Interviewer: A tyrosine sits between an aspartate and a run of greasy side chains on a strand of our target, DNA-directed RNA polymerase subunit Rpo3 from Pyrobaculum islandicum.

The target sequence is: MPKATIVEKTPLFLKAVIEGAYPSLVNSIRRVIISELPVMAIDYVVIVSNTSVMYDEMLAHRLGLVPLTTPLQALPPIEDCETGLVDPSECTVRLMLQINAESDKIVYSGDLVSERPDVVPVYKDIPIVKLVKGQSIILEAYAKLGRAKEHAKWQAALASYYYYPRIKVLDEKCKEECKDICKELTNPFECTFNKAWTCRDICGDRLIVEWDRYKYVFWVESFGNYDVETALREAFRILKKKFSDFITTLTQKAGSLVETKV

The binder, a 127-residue nanobody, starts as: QVQLVETGGGLVQPGGSLRLSCTASGFTFSSYAMNWVRQAPGKGLEWLSGISGSGGSTDYADSVKGRFTISRDNAKNTLYLQMNSLQPDDTAVYFCARRTTREYSGSKITIYYFDYWGQGTQVTVSS

Predicted complex (target, then binder):
Amino acid sequence: MPKATIVEKTPLFLKAVIEGAYPSLVNSIRRVIISELPVMAIDYVVIVSNTSVMYDEMLAHRLGLVPLTTPLQALPPIEDCETGLVDPSECTVRLMLQINAESDKIVYSGDLVSERPDVVPVYKDIPIVKLVKGQSIILEAYAKLGRAKEHAKWQAALASYYYYPRIKVLDEKCKEECKDICKELTNPFECTFNKAWTCRDICGDRLIVEWDRYKYVFWVESFGNYDVETALREAFRILKKKFSDFITTLTQKAGSLVETKV
Amino acid sequence: QVQLVETGGGLVQPGGSLRLSCTASGFTFSSYAMNWVRQAPGKGLEWLSGISGSGGSTDYADSVKGRFTISRDNAKNTLYLQMNSLQPDDTAVYFCARRTTREYSGSKITIYYFDYWGQGTQVTVSS
């Protein structure tokens, strides 16, 4: 049975040692986290006025990159939005930007006013554009759930893993020779698998790097749309659904062949 | 040529109601989302409401939600704004505007513009 031991956990970061799992499972979870987690991001804008120095296309692009809090429990599942099981208006959140500069000022992500208090900029101090006196930006921004596989603006998290390195130092001089790469050669959370091999190139036979092909250091970093625990729960939900859908397809085809003979 | 003509403005007492109309010509009206935008004296433009080409989807600014109702009659090529519970700060020139759809392939963000505007109709709320 796979076993996970937590090494570090904050709301936005998790590092764990995973043992007894095939690389295919660990890599499947990593890929789902990187590319398939749903987050809210601005998808289109309706520009009423933009007299700033920033072109409309650049302004819209910067707004699209503003991370938004994403209450997955309060929003319809992205699959229901995509299949039409729910009304499209339930899958879209409007944010207003209405600034008429009476003096020189910087427009920040926090100047966006959301129709949903639970879907707002993660960071309120992201500079969008500078306005001089007399300039204005008036627009509606519409956010929807999306996945990073469609566009990077919907990226929810980073994830990666490396084989858990076991390092044997046969010559203590290696510690100083590799100090700029690994401060602690025998610490598998600082001297990662790739760093350990780089140190091996420096030290030669005086450093031995071993590993178990079923033991990994796995880490996840959330961009703040939701915490890392929510990201992991959603990743497993997505993966479980992928397997369930595949099994249903196989059993329906087999059952359909049996039923049509009746 | 695209034309949008607003009518129905005027003087009304606080708490009163008014219905604005916008008659469209020169394009297939039902194919375009339509919007109302206002400009108070000495102030910038304020978006108020939008409606889809079919009329099935509507949206409102928080400042007018619950008081104003957007609707359209595609058979008459006419956009409406029913304004209730009017207050002195609703005094403005009211414009109807056609929303165009553009996509920018490089940015993966759809940008909508108001490409045609009416001349506007004055609404004045005072006792």

Designer: All the structures and binding effects we discuss are computed predictions, not measurements. Numbering runs sequentially along each chain and follows no antibody scheme. Swaps are always in the binder, and each design is compared with the baseline, the best one so far.

Interviewer: Can I order Gly50 to Arg, Arg99 to Thr, Glu103 to Thr and Thr110 to Tyr without worrying about losing binding?

Designer: Yes, predicted binding improves greatly, and this becomes the baseline. The starting nanobody has no reliable placement on the target. Now Tyr110 in CDR3 pairs its backbone with the target's Asp43 and Val45 and rests against Tyr44. Arg50 in CDR2 forms a salt bridge with the target's Glu140 and a hydrogen bond to Tyr142. Neither new CDR3 threonine makes a lasting contact, but the swaps arrive together, so none can take the credit here.

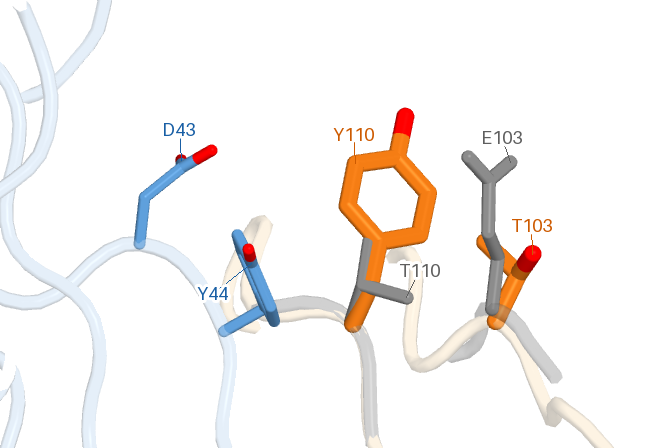
Thr110 to Tyr and Glu103 to Thr are shown with target Asp43 and Tyr44, with old side chains gray, new ones orange and target residues blue. Only one of the repeated predictions is pictured each time, with dashes for its possible hydrogen bonds; the discussion ignores those that don't recur across predictions.

Interviewer: Identify the impact of Tyr104, Ser107 and Tyr112 each going to Asn.

Designer: Predicted binding strength falls sharply, so the baseline stays. In its CDR3, Tyr104 lies against the target's Glu57 and Ser107 against His61. Tyr112 covers the target's Tyr44 and Val46 while pairing its backbone with Val45 and Ile47. With the asparagines, no dependable pose remains. Small polar side chains probably cannot replace the aromatic surface, though the swaps aren't separated.

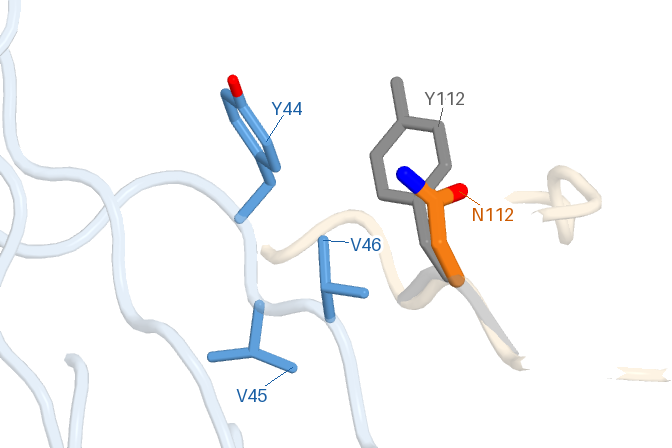
Tyr112 to Asn is shown with target Tyr44, Val45 and Val46.

Interviewer: How would you describe the impact of Ile109 to Met, Ile111 to His and Tyr112 to Ala?

Designer: Strongly negative, the prediction says, and none is kept. In the baseline, Ile109 touches the target's Asp43 and Ala60. Ile111 fits between the target's strand, at Val45 and Ile47, and its helix, at Glu57 and Ala60. The altered binder has no convincing placement. Isoleucine favors an extended backbone and buries well, so a flexible methionine, a polar histidine and the loss of the Tyr112 ring could each undermine this stretch.

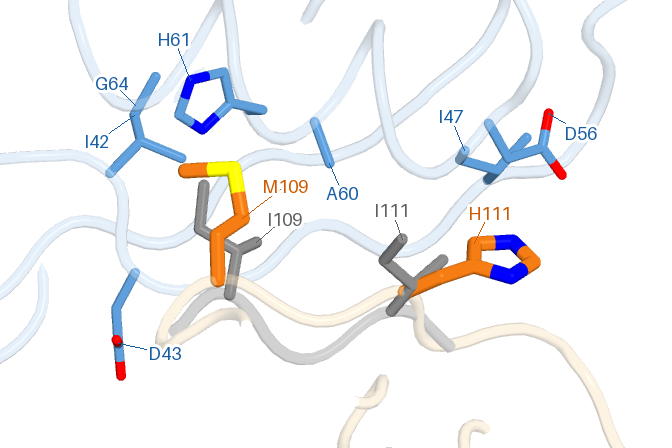
Ile109 to Met and Ile111 to His are shown with target residues including Asp43, Ile47 and Ala60.

Interviewer: Before I put Thr103 to Glu, Tyr110 to Lys and Tyr113 to Trp on the order sheet, do they hurt binding?

Designer: No, they are predicted to help, and all carry forward. Lys110 keeps the backbone pairing and the contact with the target's Tyr44, so this position apparently needs no ring. Glu103 has no stable partner. Trp113 only grazes the target's Ile47, whereas Tyr113 sits against Ile47 and hydrogen-bonds to Asp56. The binder's Ile111 also loses Ile47. These contacts don't explain the gain.

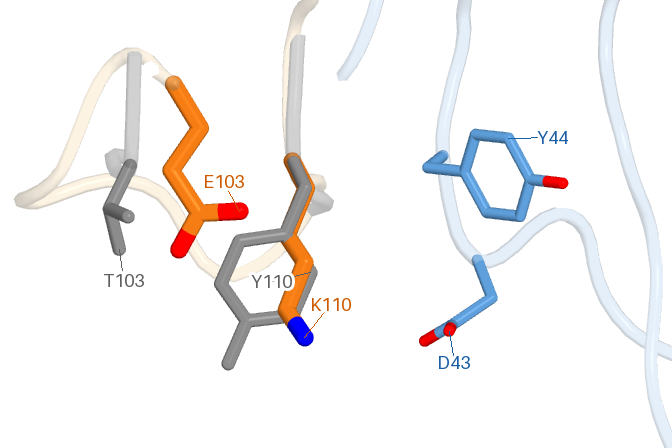
Tyr110 to Lys and Thr103 to Glu are shown with target Asp43 and Tyr44.

Interviewer: Can I safely order Asp59 to Tyr, Ser107 to Thr and Trp113 back to Tyr?

Designer: Yes, binding is expected to improve, making this the baseline. In CDR2, Tyr59 trades a salt bridge with the target's Arg94 for packing against it. Thr107 reaches the target's Glu57, and Tyr113 recovers its hold on Ile47 and Asp56. Elsewhere, Lys110 gains a salt bridge to target Asp43, Ile109 meets target Gly64 and Ile111 regains target Ile47, although Tyr104 and Lys108 each give up a contact. A better-seated CDR3 is a plausible reason.

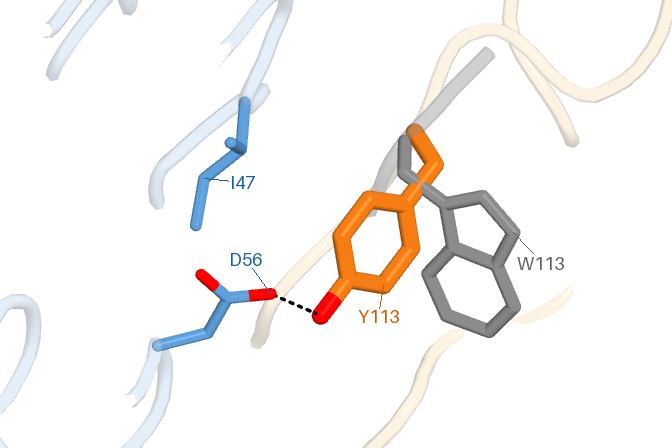
Trp113 to Tyr is shown with target Ile47 and Asp56.

Interviewer: What do Ser31 to Asp and Tyr104 to Trp do to binding strength?

Designer: Computed binding strength is about the same, so the baseline stands. Neither position 31 in CDR1 nor position 104 in CDR3 holds onto the target before or after, which fits the lack of effect.

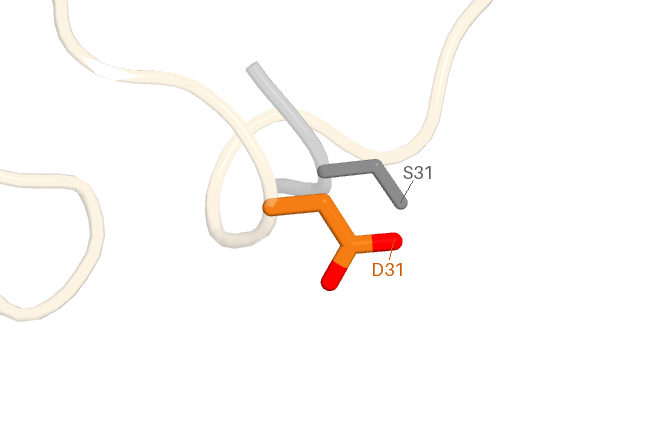
Ser31 to Asp is shown, with no target residue near enough to draw.

Interviewer: How would you describe Tyr104 to Trp paired with Phe114 to Tyr?

Designer: Positive, going by the prediction, and both join the baseline. Tyr114 in CDR3 keeps the ring against the target's Val46 and Val48, and its added hydroxyl suits a new hydrogen bond to Glu140. Trp104 now hydrogen-bonds to the target's Glu57. Because Trp104 brings no gain alongside Asp31, Tyr114 looks the likelier contributor, but it isn't isolated.

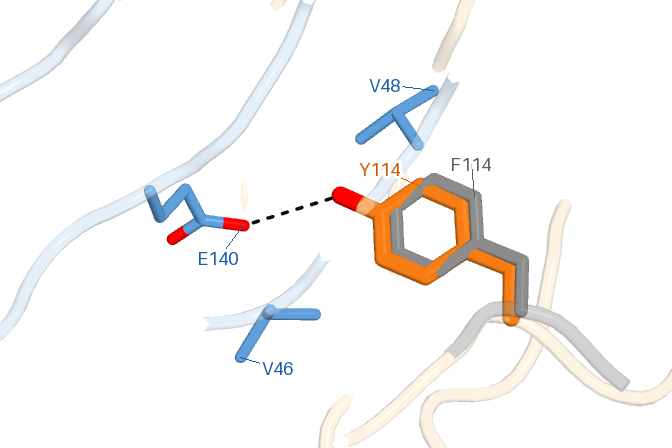
Phe114 to Tyr is shown with target Val46, Val48 and Glu140.

Interviewer: Before I order Thr99 to Arg and Ser105 to Asp, tell me: do they hurt?

Designer: Yes, modelled binding suffers badly, and both are dropped. Ser105 just brushes the target's Glu57, while Asp105 presses a negative charge against that glutamate, and the binder's Trp104 loses its bond to it. Arg99 touches the target's Val46 as threonine does, but is much longer and charged, and contacts shift around binder Trp47, Arg50 and Ile109. Repulsion, crowding or both could be responsible.

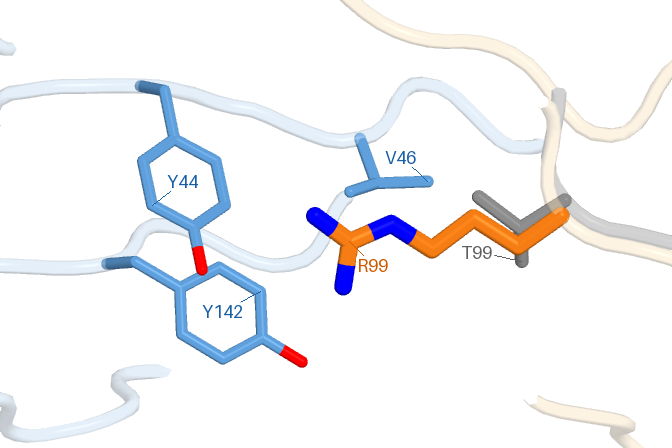
Thr99 to Arg is shown with target Tyr44, Val46 and Tyr142.

Interviewer: Can I order Lys108 to Gly without losing binding?

Designer: Yes, binding is predicted to hold roughly steady, though the baseline keeps lysine. Lys108 leans on the target's His151, whereas glycine makes a backbone hydrogen bond to Lys153. The binder's Ile109 adds contact with target Asp43 and Val45, while Trp104 loses its hydrogen bond. The gains and losses may simply cancel.

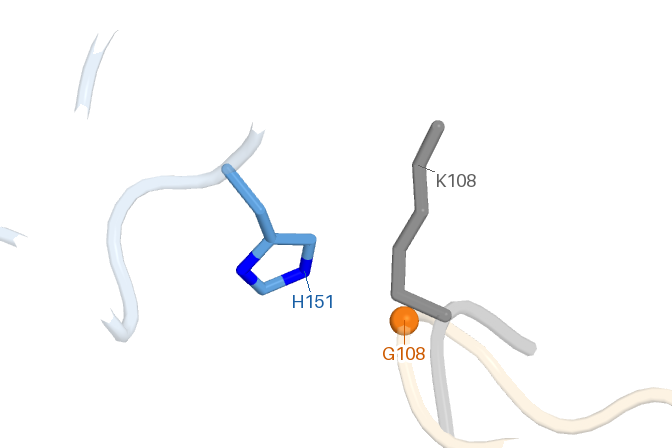
Lys108 to Gly is shown with target His151.

Interviewer: Identify the impact of Thr99 to Arg alone.

Designer: Predicted binding strength decreases steeply, so threonine stays. Arginine still meets the target's Val46, but the binder's Arg50 loses its packing against target Glu140 and sits near the like-charged target Arg94. Trp104 and Ile109 also lose their respective contacts with target Glu57 and Gly64. I infer that a bulky cation here unsettles its neighbors. It does this damage without Asp105, and its removal may have helped the first design.

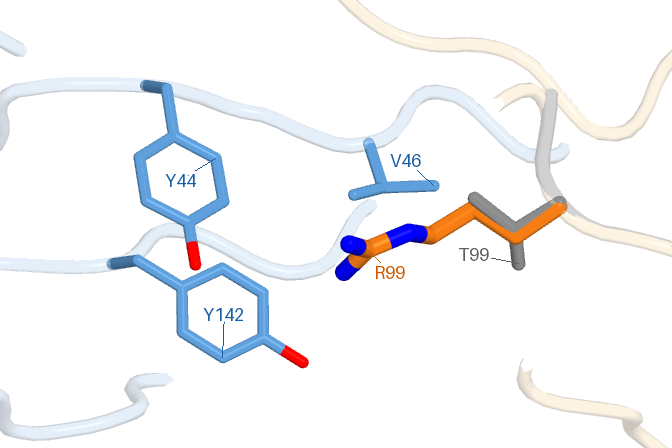
Thr99 to Arg is shown beside target Tyr44, Val46 and Tyr142.

Interviewer: How would you describe Ser31 to Asp, Gly106 to Pro and Lys108 to Gly together?

Designer: Negative in the prediction, so the baseline is unchanged. Asp31 makes no lasting contact, and Gly108 again exchanges the target's His151 for Lys153. Pro106 gains contact with target Glu57 and Thr107 a backbone bond to target His151, while Trp104 loses its bond. The other swaps appear in neutral designs, so suspicion falls on proline, which may restrict a bend in CDR3 that glycine allows.

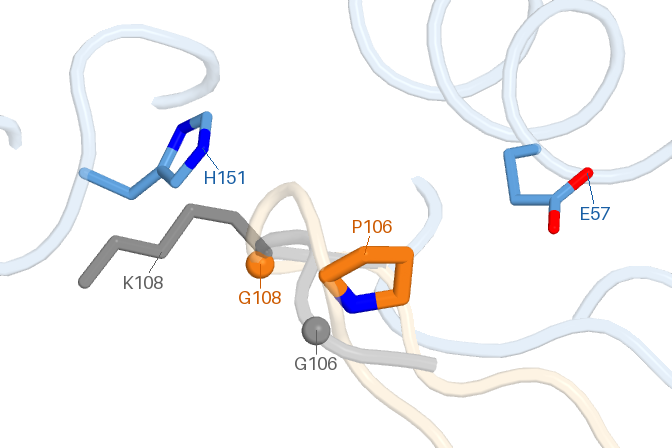
Lys108 to Gly and Gly106 to Pro are shown with target Glu57 and His151.

Interviewer: Before Tyr59 to Asp, Trp104 to Tyr and Tyr114 to Phe go on the order sheet, do they hurt binding?

Designer: Yes, binding is expected to suffer, and none is kept. Positions 104 and 114 lose their hydrogen bonds to the target's Glu57 and Glu140. Asp59 restores the salt bridge to target Arg94, but also lies near the target's negatively charged Glu115. That salt bridge, and a regained backbone bond from Lys108 to target Lys153, apparently don't cover the cost.

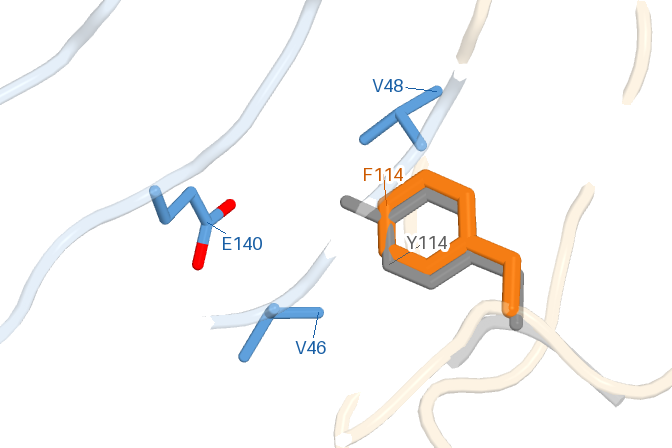
Tyr114 to Phe is shown with target Val46, Val48 and Glu140.

Interviewer: Can I order Arg50 to Ser without worrying?

Designer: Yes, predicted binding improves, and serine enters the baseline. Arginine's salt bridge with the target's Glu140 and hydrogen bond to Tyr142 disappear. In exchange, Ser50 hydrogen-bonds to target Arg94, and the binder's Tyr114 settles against Glu140. The smaller, neutral side chain probably makes room and avoids a positive charge near Arg94. A salt bridge has to be judged with its surroundings.

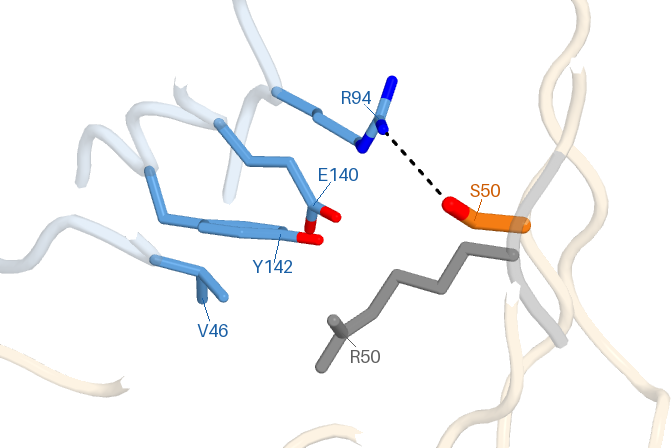
Arg50 to Ser is shown with target Val46, Arg94, Glu140 and Tyr142.

Interviewer: Identify the impact of Thr107 to Leu and Ile109 to Phe.

Designer: Modelled binding strength is essentially unaffected, so neither carries forward. Leu107 touches the target's Glu57, where the baseline's threonine now has no stable contact. Phe109 keeps the target's Ala60, Gly64 and Lys153 and adds His61 and His151, but leaves Tyr44. Meanwhile Ser50 loses its bond to target Arg94, and Lys110 loses its backbone pairing with target Asp43 while escaping the like charge of Lys144. The extra bulk seems only to redistribute contacts.

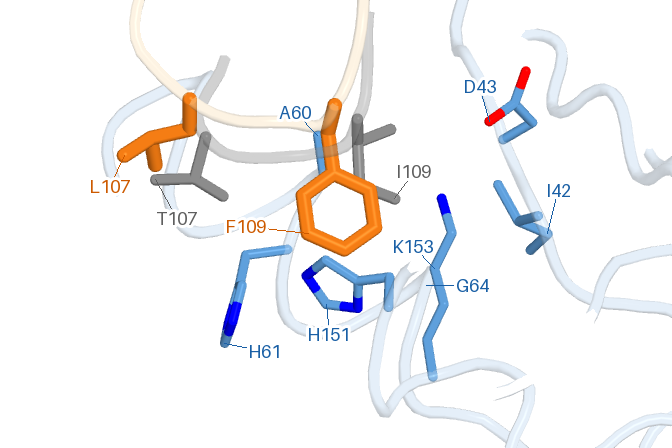
Ile109 to Phe and Thr107 to Leu are shown with target residues including Ala60, His61, His151 and Lys153.

Interviewer: Which design comes out best overall?

Designer: The baseline that gains Ser50, with a confidently modelled interface and far better predicted binding than the start. Its net swaps are Gly50 to Ser, Asp59 to Tyr, Arg99 to Thr, Tyr104 to Trp, Ser107 to Thr, Thr110 to Lys and Phe114 to Tyr.

Its sequence is: QVQLVETGGGLVQPGGSLRLSCTASGFTFSSYAMNWVRQAPGKGLEWLSSISGSGGSTYYADSVKGRFTISRDNAKNTLYLQMNSLQPDDTAVYFCARTTTREWSGTKIKIYYYDYWGQGTQVTVSS

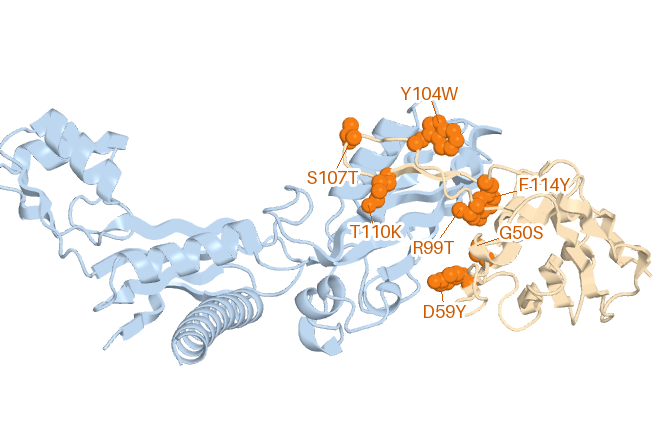
The whole final complex is shown with the target pale blue, the binder pale orange and side chains that differ from the start as orange spheres.

Interviewer: So what does this target want from a binder?

Designer: The predictions favor a CDR3 that lies alongside the target's strand, with binder positions 110 and 112 pairing backbones with target Asp43, Val45 and Ile47. They favor hydrophobic side chains at 109 and 111 facing the target's helix around Ala60, and lysine at 110 beside Asp43. Tyrosines at 112 to 114 cover the strand from target Tyr44 to Val48, with Tyr113 and Tyr114 also hydrogen-bonding to target Asp56 and Glu140.

Around the target's Arg94, they favor a small polar serine at 50 and a tyrosine at 59. The binder's framework adds support, with Trp47 against target Arg94 and Met96, and Trp117 against target Val48. Position 99 does better with compact threonine, while 108 tolerates glycine.

The clearest thing to avoid is arginine at 99, followed by arginine at 50. With less certainty, since those swaps come in groups, the predictions also disfavor removing the ring at 112, a polar residue at 111, proline at 106 and a negative charge beside the target's Glu57.